# Mutating a minibinder against a plasmid pRiA4b Orf3-like domain-containing protein

Target sequence: MIDAARLRITLHDLNPAPWREIEVPLSMSLKKLHDAIQAAFLWQDYHLWEFEIGDKRYGMPFDDDPDMKVHKASIAKLTRLKSMKGESFLYTYDFGDNWEHRIDVLDVFEAETGARLPRFIEGEYRTPPEDVGGPHGFEMFLEAISDPSHEEHDQMLNWYGRKFDPQNIDRQTVRLWFGSLAKARPAKK

Starting binder: DFERLRELYERFDQAVDADDADAMEDALAEAAKDPEYRQYLREHAGRKGLPYLFGTFARIVLMMDQ

The predicted pose of the binder on its target:
């Protein structure tokens, strides 16, 4: 049996708020949880990121930054989630756009030894475009792209390069990415 | 010249639009077999101005077992 958690991850500053549900093994590091969130939302990992759990922050600290109390996510395991059912924590991606994800620990359970983890469960609402300018920039993007008479309509369509369908989360792409994550060995330092 | 890699990415892009998981997986697997393609993707996938789906394609290819 493998200790696991079911997590709901929500871009809670948006309305409607994009969300994903995933299941992760508690033996995984916070670095690997970051990888799973990037896959679930199809983020491009172009920017810095950080978890905040309780009063502690976890990310990829610089070696020579002694005033920053940021713990290494690569060695911090999810085992602490075992006592956190019903609690939440934060994951911020891109400190300029400030994509804040609320992570709710919905359940902690034992999975069968043959279970492939991490795994994608479900989700709703398409992730904002990378580098769109945060929640405010996304609001402006949606206004421009939804109205053909908007002065920036053509510019935003050309910039994004595809249609933006708020209901399509590219489910098969996410599932394929999670399949690779479930087979991946821990990253070498 | 990486014309074949571009063809594989275009197949992946078309498969995403068609919701064709088998075709998506085939394109990813073929790209993952070539070490030169993997190195090219490692070097170039993080550049601004590229289609966002290209970044997704590259990250999945680089994670796959060879």
């Amino acid at each position: 049996m493998i200790d696991a958690a079911r997590l709901r991850i929500t871009l809670h500053d948006l309305n409607p708020a994009p969300w994903r549900e995933i299941e992760v093994p508690l033996s995984m590091s916070l670095k690997k949880l970051h990888d799973a969130i990037q896959a679930a939302f199809l983020w491009q990992d172009y920017h810095l990121w950080e978890f905040e759990i309780g009063d502690k922050r976890y990310g990829m600290p610089f070696d020579d930054d002694p005033d920053m109390k940021v713990h290494k996510a690569s060695i911090a395991k999810l085992t602490r989630l075992k006592s956190m059912k019903g609690e939440s924590f934060l994951y911020t991606y891109d400190f300029g756009d400030n994509w804040e994800h609320r992570i709710d620990v919905l359940d902690v359970f034992e999975a069968e030894t043959g279970a492939r983890l991490p795994r994608f469960i479900e989700g709703e609402y398409r992730t904002p475009p990378e580098d769109v300018g945060g929640p405010h920039g996304f609001e402006m993007f949606l206004e421009a792209i939804s109205d053909p008479s908007h002065e920036e309509h053509d510019q935003m369509l050309n910039w994004y390069g595809r249609k933006f369908d708020p209901q399509n989360i590219d489910r098969q792409t996410v599932r394929l990415w999670f399949g690779s994550l479930a087979k991946a060995r821990p990253a070498k330092k | 010249d990486f014309e074949r890699l571009r063809e594989l990415y275009e197949r992946f892009d078309q498969a995403v639009d068609a919701d064709d998981a088998d075709a998506m997986e085939d394109a990813l697997a073929e790209a993952a077999k070539d070490p030169e393609y993997r190195q090219y993707l490692r070097e170039h996938a993080g550049r601004k101005g590229l289609p966002y789906l290209f970044g997704t394609f590259a990250r999945i290819v680089l994670m796959m077992d060879q």

All structures and binding outcomes here are computer predictions, not measurements.

## p.Met24Pro/p.Leu53Glu/p.Gly55Met

The binder's Met24 packed against target Gln172, Thr173 and Leu176, while Leu53 grazed target Arg162 and Gly55 grazed target Gln44. This variant was predicted to be a far weaker binder than the parent sequence, with no reliable pose. Proline may have distorted helix 2, though any of the mutations could have contributed.

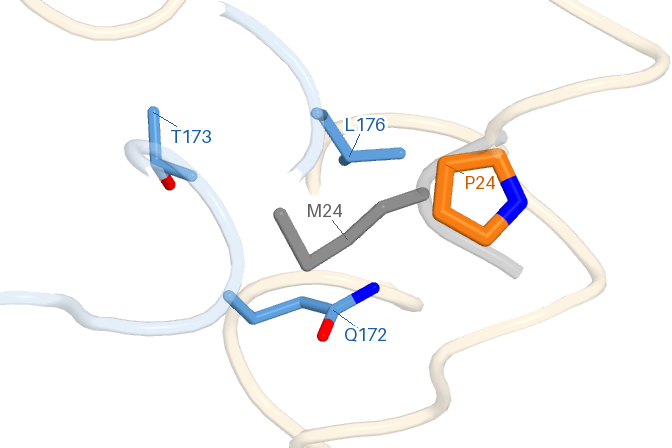
p.Met24Pro beside target Gln172, Thr173 and Leu176, with the old side chain gray, the new one orange and target residues blue. Dashes in these pictures mark polar contacts in a single prediction; only those that persist from model to model count as bonds in the text.

## p.Met24Lys/p.Tyr52Met

Alongside Met24, this variant replaced Tyr52, which hydrogen-bonded to target Arg126 and Asp170 and leaned on Arg162. Predicted binding got much worse, and the binder could not be placed confidently. A charge at position 24 probably suited the target's greasy Leu176 poorly.

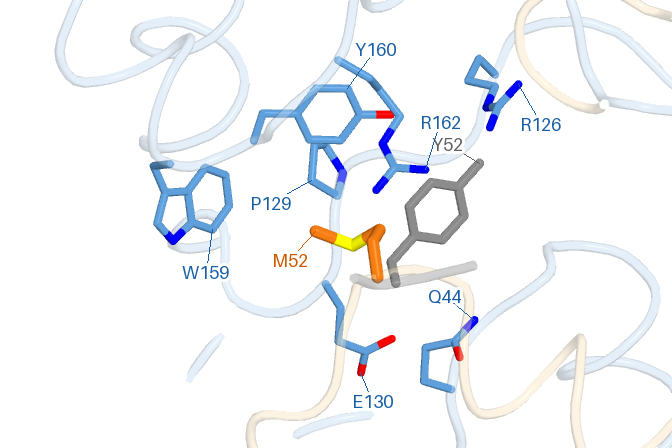
p.Tyr52Met with target Arg126, Glu130 and Arg162.

## p.Asp17Glu/p.Arg59Lys

Binder Asp17 formed a salt bridge with target Arg162. Binder Arg59 formed one with target Asp45 and packed on Trp177. Modelled binding resembled that of the parent sequence, which was retained. Both bridges survived, presumably because both charges did.

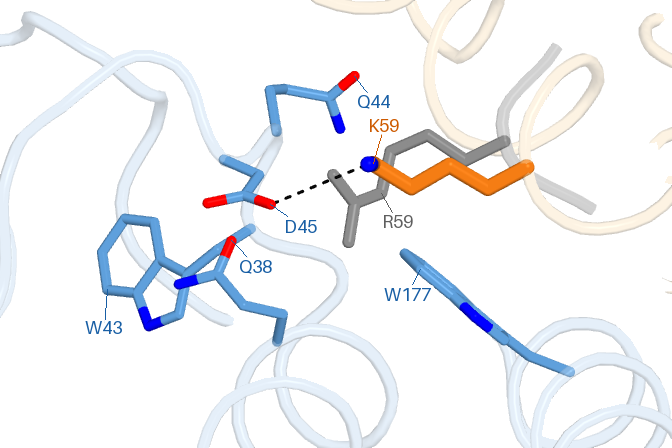
p.Arg59Lys with target Gln44, Asp45 and Trp177.

## p.Leu53Met/p.Gly55Lys

These helix 4 residues only brushed target Arg162 and Gln44, respectively. Mutating them together weakened predicted binding and left the pose uncertain. Glycine has no side chain, so lysine may have crowded a close approach to the target.

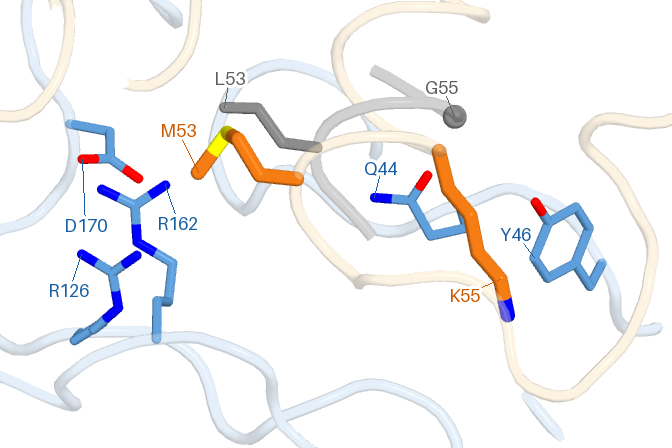
p.Gly55Lys and p.Leu53Met with target Gln44, Tyr46 and Arg162.

## p.Ala45Ser/p.Ile60Met

The binder's loop residue Ala45 lightly touched target Tyr46, and Ile60 rested on target Trp177. The variant did essentially nothing to computed binding and was dropped. Met60 also reached target Leu176, but binder Tyr52 lost its hydrogen bonds, perhaps cancelling any gain.

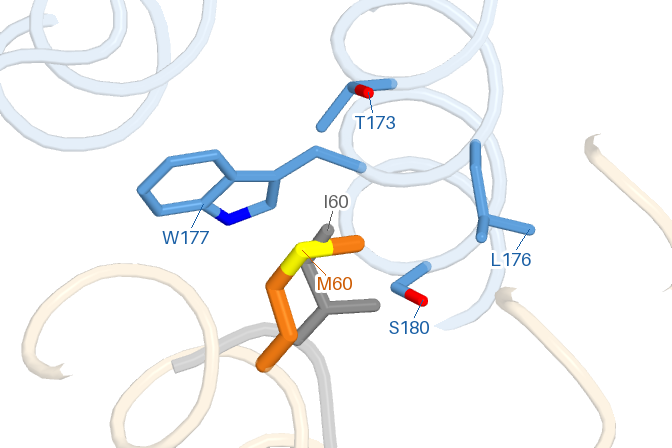
p.Ile60Met with target Leu176 and Trp177.

## p.Asp19Trp/p.Arg59His

Asp19, in a binder loop, skimmed target Gln172, while Arg59 engaged target Asp45 and Trp177. This variant was a weaker predicted binder than the parent sequence and lacked a dependable pose. Histidine, shorter and mostly neutral, may have been a poor substitute for arginine, although the bulky tryptophan could also have mattered.

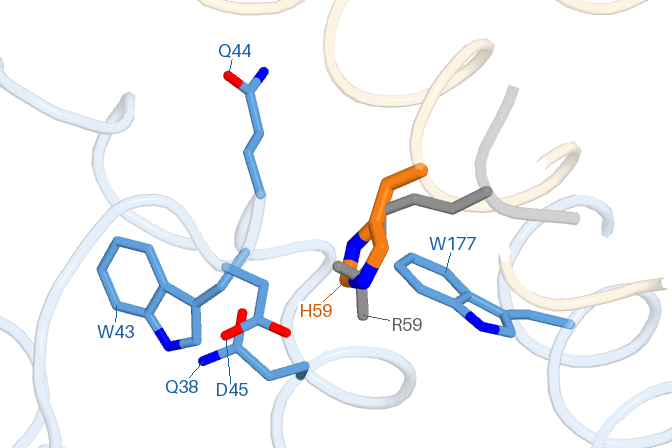
p.Arg59His with target Asp45 and Trp177.

## p.Tyr52Gln/p.Arg59Lys

Binder Tyr52 still contacted target Arg126, Arg162 and Asp170, and Arg59 contacted target Asp45 and Trp177. With this pair, predicted binding got better, and the variant became the parent sequence.

Gln52 switched partners, packing on target Gln44 and Glu130, hydrogen-bonding to the Glu130 backbone and making a backbone hydrogen bond with Gln44. Lys59 gave up the salt bridge, bonded to the target's Gln44 backbone and stayed on Trp177. Since p.Arg59Lys had appeared in a neutral variant, the flexible, polar glutamine was the likelier contributor, though it was never tested alone.

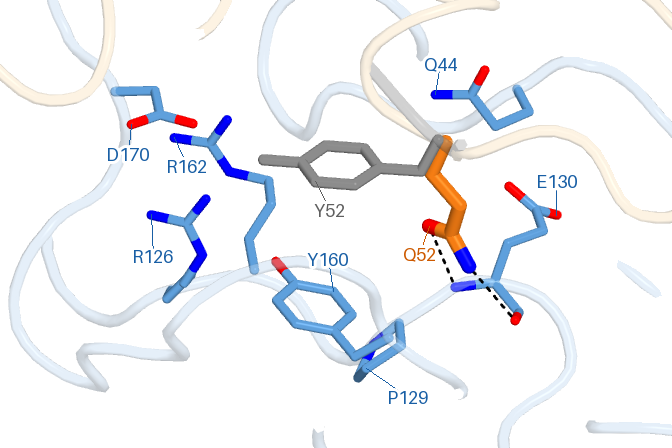
p.Tyr52Gln with target Gln44, Arg126, Glu130 and Asp170.

## p.Ala45Asp/p.Met63Leu

Binder Ala45 hardly reached target Tyr46, while Met63 lay against target Trp177, Ser180 and Leu181. Modelled binding surpassed that of the parent sequence, so both mutations were carried forward.

The binder's new Asp45 hydrogen-bonded to target Tyr46, and Leu63 packed on target Ser180 and Leu181. Elsewhere, binder Leu28 met target Leu176, while Gln52 lost its bond to target Gln44. Either the new polar contact or altered hydrophobic packing could have helped.

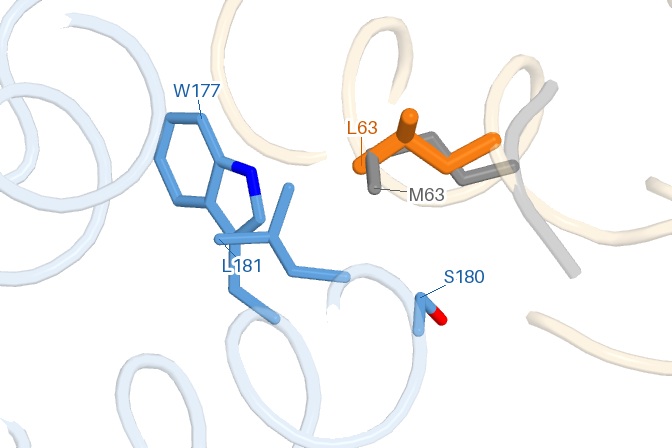
p.Met63Leu with target Trp177, Ser180 and Leu181.

## p.Leu53Asp/p.Ile60Leu

Binder Leu53 now packed against target Arg162, and Ile60 against Trp177. These mutations sharply weakened predicted binding, leaving no trustworthy pose. Aspartate was the more drastic change, and might have cost nonpolar packing and helix stability despite the nearby positive charge.

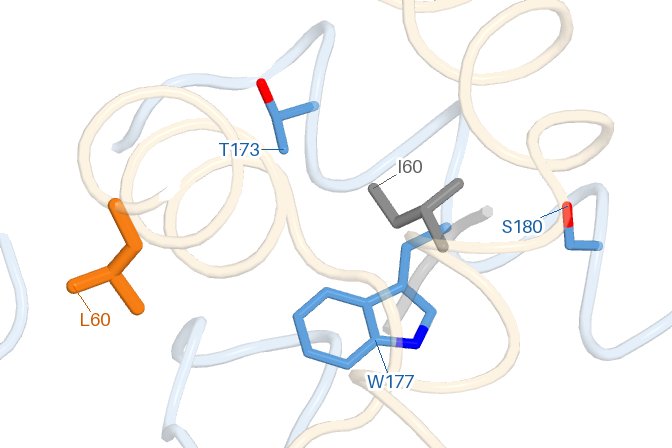
p.Ile60Leu, overlaid on the earlier design's pose, with target Thr173, Trp177 and Ser180.

## p.Val16Ala/p.Lys48Arg/p.Leu53Met

Binder Val16 grazed target Arg162, Asp170 and Thr173, Lys48 had no lasting partner by now, and Leu53 sat on Arg162. The computed effect on binding was negligible, and the parent sequence stayed. Binder Asp19 gained a hydrogen bond to target Gln172, possibly offsetting Met53's looser contact and the loss of the Asp17 salt bridge and Leu28 packing.

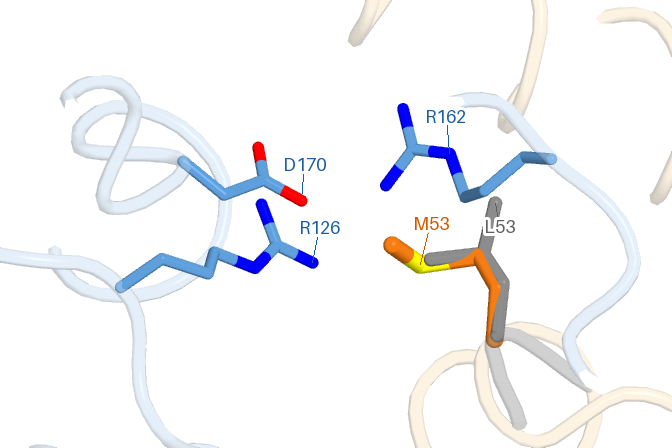
p.Leu53Met with target Arg126, Arg162 and Asp170.

## p.Val16Glu/p.Gly55His

Binder Val16 lay near target Arg162, Asp170 and Thr173, and Gly55 near target Gln44 and Tyr46. The variant was a much weaker predicted binder than the parent sequence, without a credible pose. Glutamate may have repelled Asp170, or histidine may have been too large for position 55.

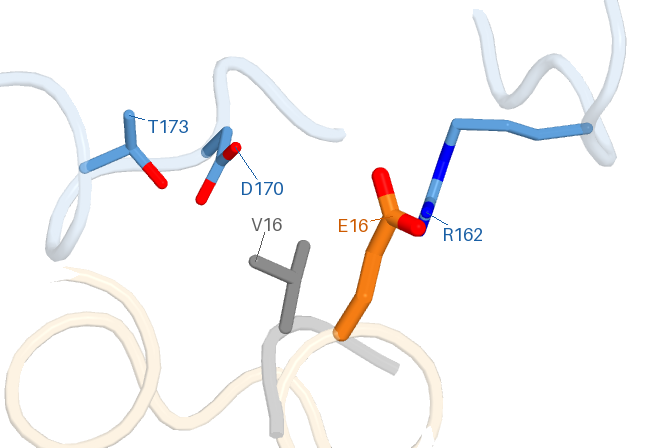
p.Val16Glu, overlaid on the earlier design's pose, with target Arg162, Asp170 and Thr173.

## p.Gln52His/p.Leu53Met

Binder Gln52 bonded to the target's Glu130 backbone and packed on Glu130 and Tyr160, while Leu53 touched Arg162. Predicted binding stayed about where it was, so neither mutation was kept. His52 bonded to the target's Trp159 backbone instead, and Met53 remained on Arg162, apparently an even trade.

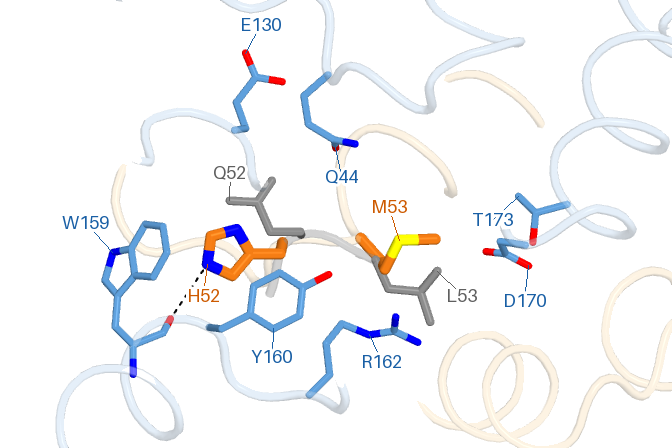
p.Gln52His and p.Leu53Met with target Glu130, Trp159, Tyr160 and Arg162.

## p.Phe12Gln/p.Glu25Phe/p.Thr56Asn

Binder Phe12 brushed target Thr173, Glu25 packed on Leu176, and Thr56 hydrogen-bonded to target Gln44 while touching Trp177. Modelled binding trailed far behind that of the parent sequence, and no convincing pose emerged. Asparagine may have failed to match threonine's mix of bonding and packing, or losing Phe12 may have loosened the binder's core.

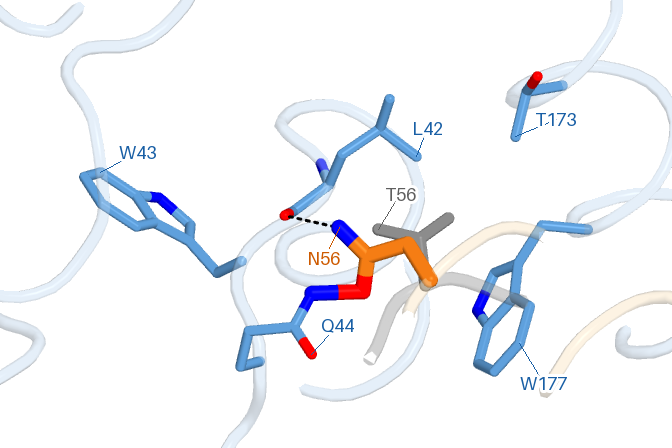
p.Thr56Asn with target Gln44 and Trp177.

## p.Leu28Arg/p.Lys59Glu

Binder Leu28 contacted target Leu176. Lys59 bonded to the target's Gln44 backbone and packed on its Gln44, Asp45 and Trp177. The pair greatly weakened predicted binding, and the pose became unreliable. Both were plausible mismatches, putting a charge against leucine and an acid beside target Asp45.

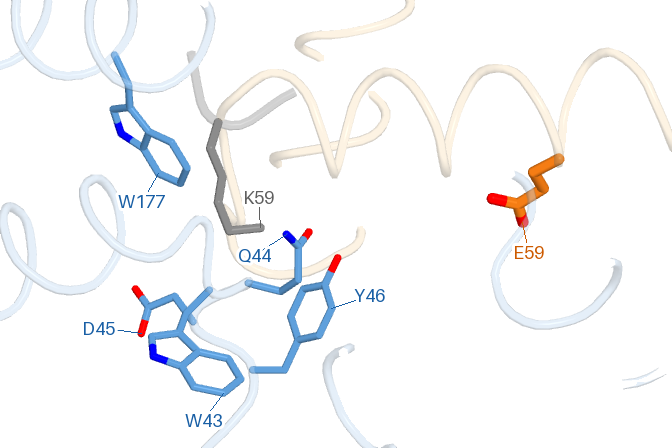
p.Lys59Glu, overlaid on the earlier design's pose, with target Gln44, Asp45 and Trp177.

## p.Gly46Ala/p.Leu63Arg

The binder's loop residue Gly46 skimmed target Tyr46, and Leu63 covered target Ser180 and Leu181. This variant reduced computed binding. Ala46 packed on Tyr46 and made a backbone hydrogen bond to it, but Arg63 kept only Leu181. The charge may have fitted that largely nonpolar patch badly.

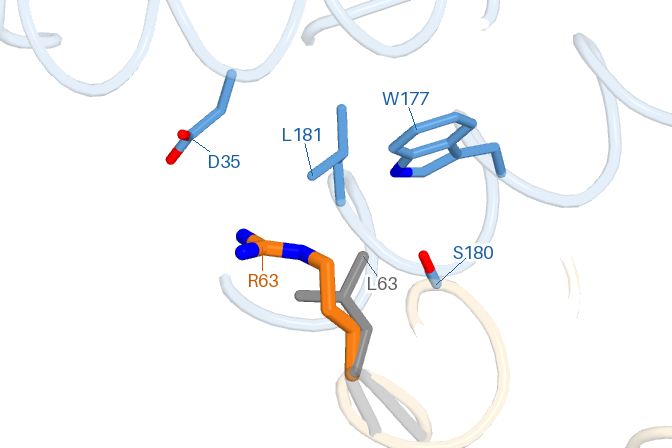
p.Leu63Arg with target Trp177, Ser180 and Leu181.

## p.Asp17Glu/p.Met24Ala

Binder Asp17 paired with target Arg162, and Met24 spanned target Gln172, Thr173 and Leu176. The result was a far weaker predicted binder than the parent sequence. Glu17 kept the salt bridge, as it had before, whereas Ala24 only just reached Leu176. Lost packing at position 24 was therefore the probable cause.

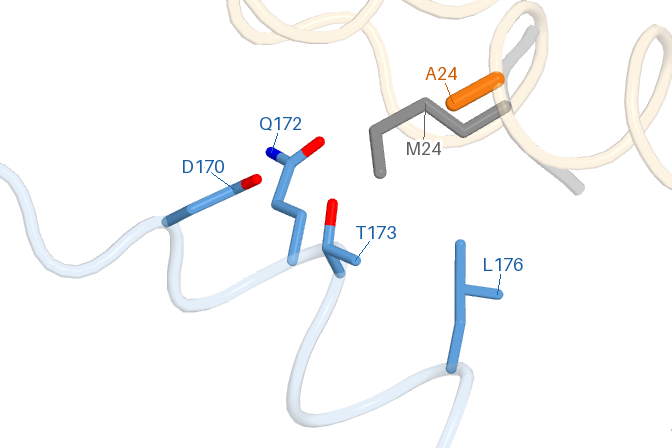
p.Met24Ala with target Gln172, Thr173 and Leu176.

## p.Ala21Tyr/p.Glu25Tyr/p.Asp45Asn

Binder Ala21 touched target Gln172, Glu25 touched Leu176, and the binder's Asp45 bonded to target Tyr46. Predicted binding hardly moved, and the parent sequence stood. Tyr21 extended to target Arg175, Leu176 and Pro186, and Tyr25 also reached Pro186, but Asn45 lost the hydrogen bond. Gains and losses may have balanced.

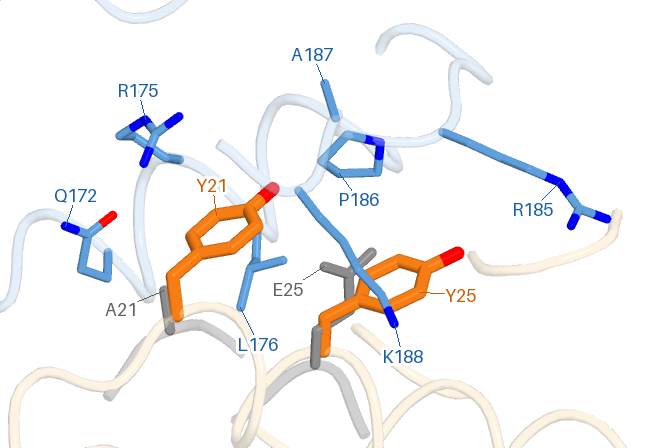
p.Ala21Tyr and p.Glu25Tyr with target Gln172, Arg175, Leu176 and Pro186.

## p.Met24Ile/p.Gln39Glu/p.Ile60Leu

Binder Met24 packed on target Gln172, Thr173 and Leu176, Gln39 in helix 3 had no consistent contact, and Ile60 lay on target Trp177. Modelled binding surpassed that of the parent sequence, and all three mutations were kept.

Ile24 and Leu60 retained the same partners, and Glu39 still had none. Binder Val16 settled on target Asp170 and Asp19 bonded to the target's Gln172 backbone, while Leu63 lost target Leu181. Subtly reshaped packing may have helped, but the contacts did not single out a mutation. Leucine's acceptance at position 60 suggested that p.Leu53Asp had caused the earlier setback.

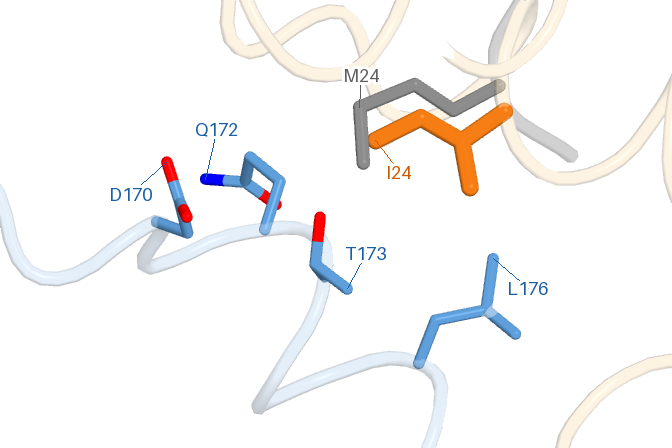
p.Met24Ile with target Gln172, Thr173 and Leu176.

## The resulting design

That last variant was the best overall, with a confidently modelled interface and far better predicted binding than the starting design. It carried p.Met24Ile/p.Gln39Glu/p.Ala45Asp/p.Tyr52Gln/p.Arg59Lys/p.Ile60Leu/p.Met63Leu.

Final binder: DFERLRELYERFDQAVDADDADAIEDALAEAAKDPEYREYLREHDGRKGLPQLFGTFAKLVLLMDQ

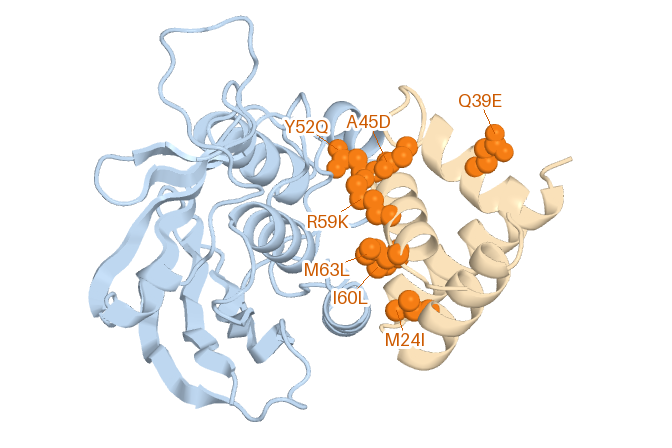
The whole final complex, with the target pale blue, the binder pale orange and side chains that differ from the start as orange spheres.

## What the predictions favored

The predictions favored hydrophobic cover along the target helix running from Gln172 to Leu181. That meant isoleucine or methionine at binder position 24, Leu28 against target Leu176, leucine, isoleucine or methionine at 60 against target Trp177, and leucine or methionine at 63.

Polar contacts surrounded this patch. Acids at binder positions 13 and 17 paired with target Arg162, beside a nonpolar residue at 53. Binder Asp45 bonded to target Tyr46, and Gln52 to the target's Glu130 backbone. Binder Thr56 and a long, positive side chain at 59 linked target Gln44 and Trp177.

Variants fared worse with proline, lysine or alanine at binder position 24, arginine at 28 or 63, acids at 16, 53 or 59, histidine at 59, asparagine at 56, or bulky replacements for Gly55. Because mutations always came in groups, these remain inferences about what to avoid.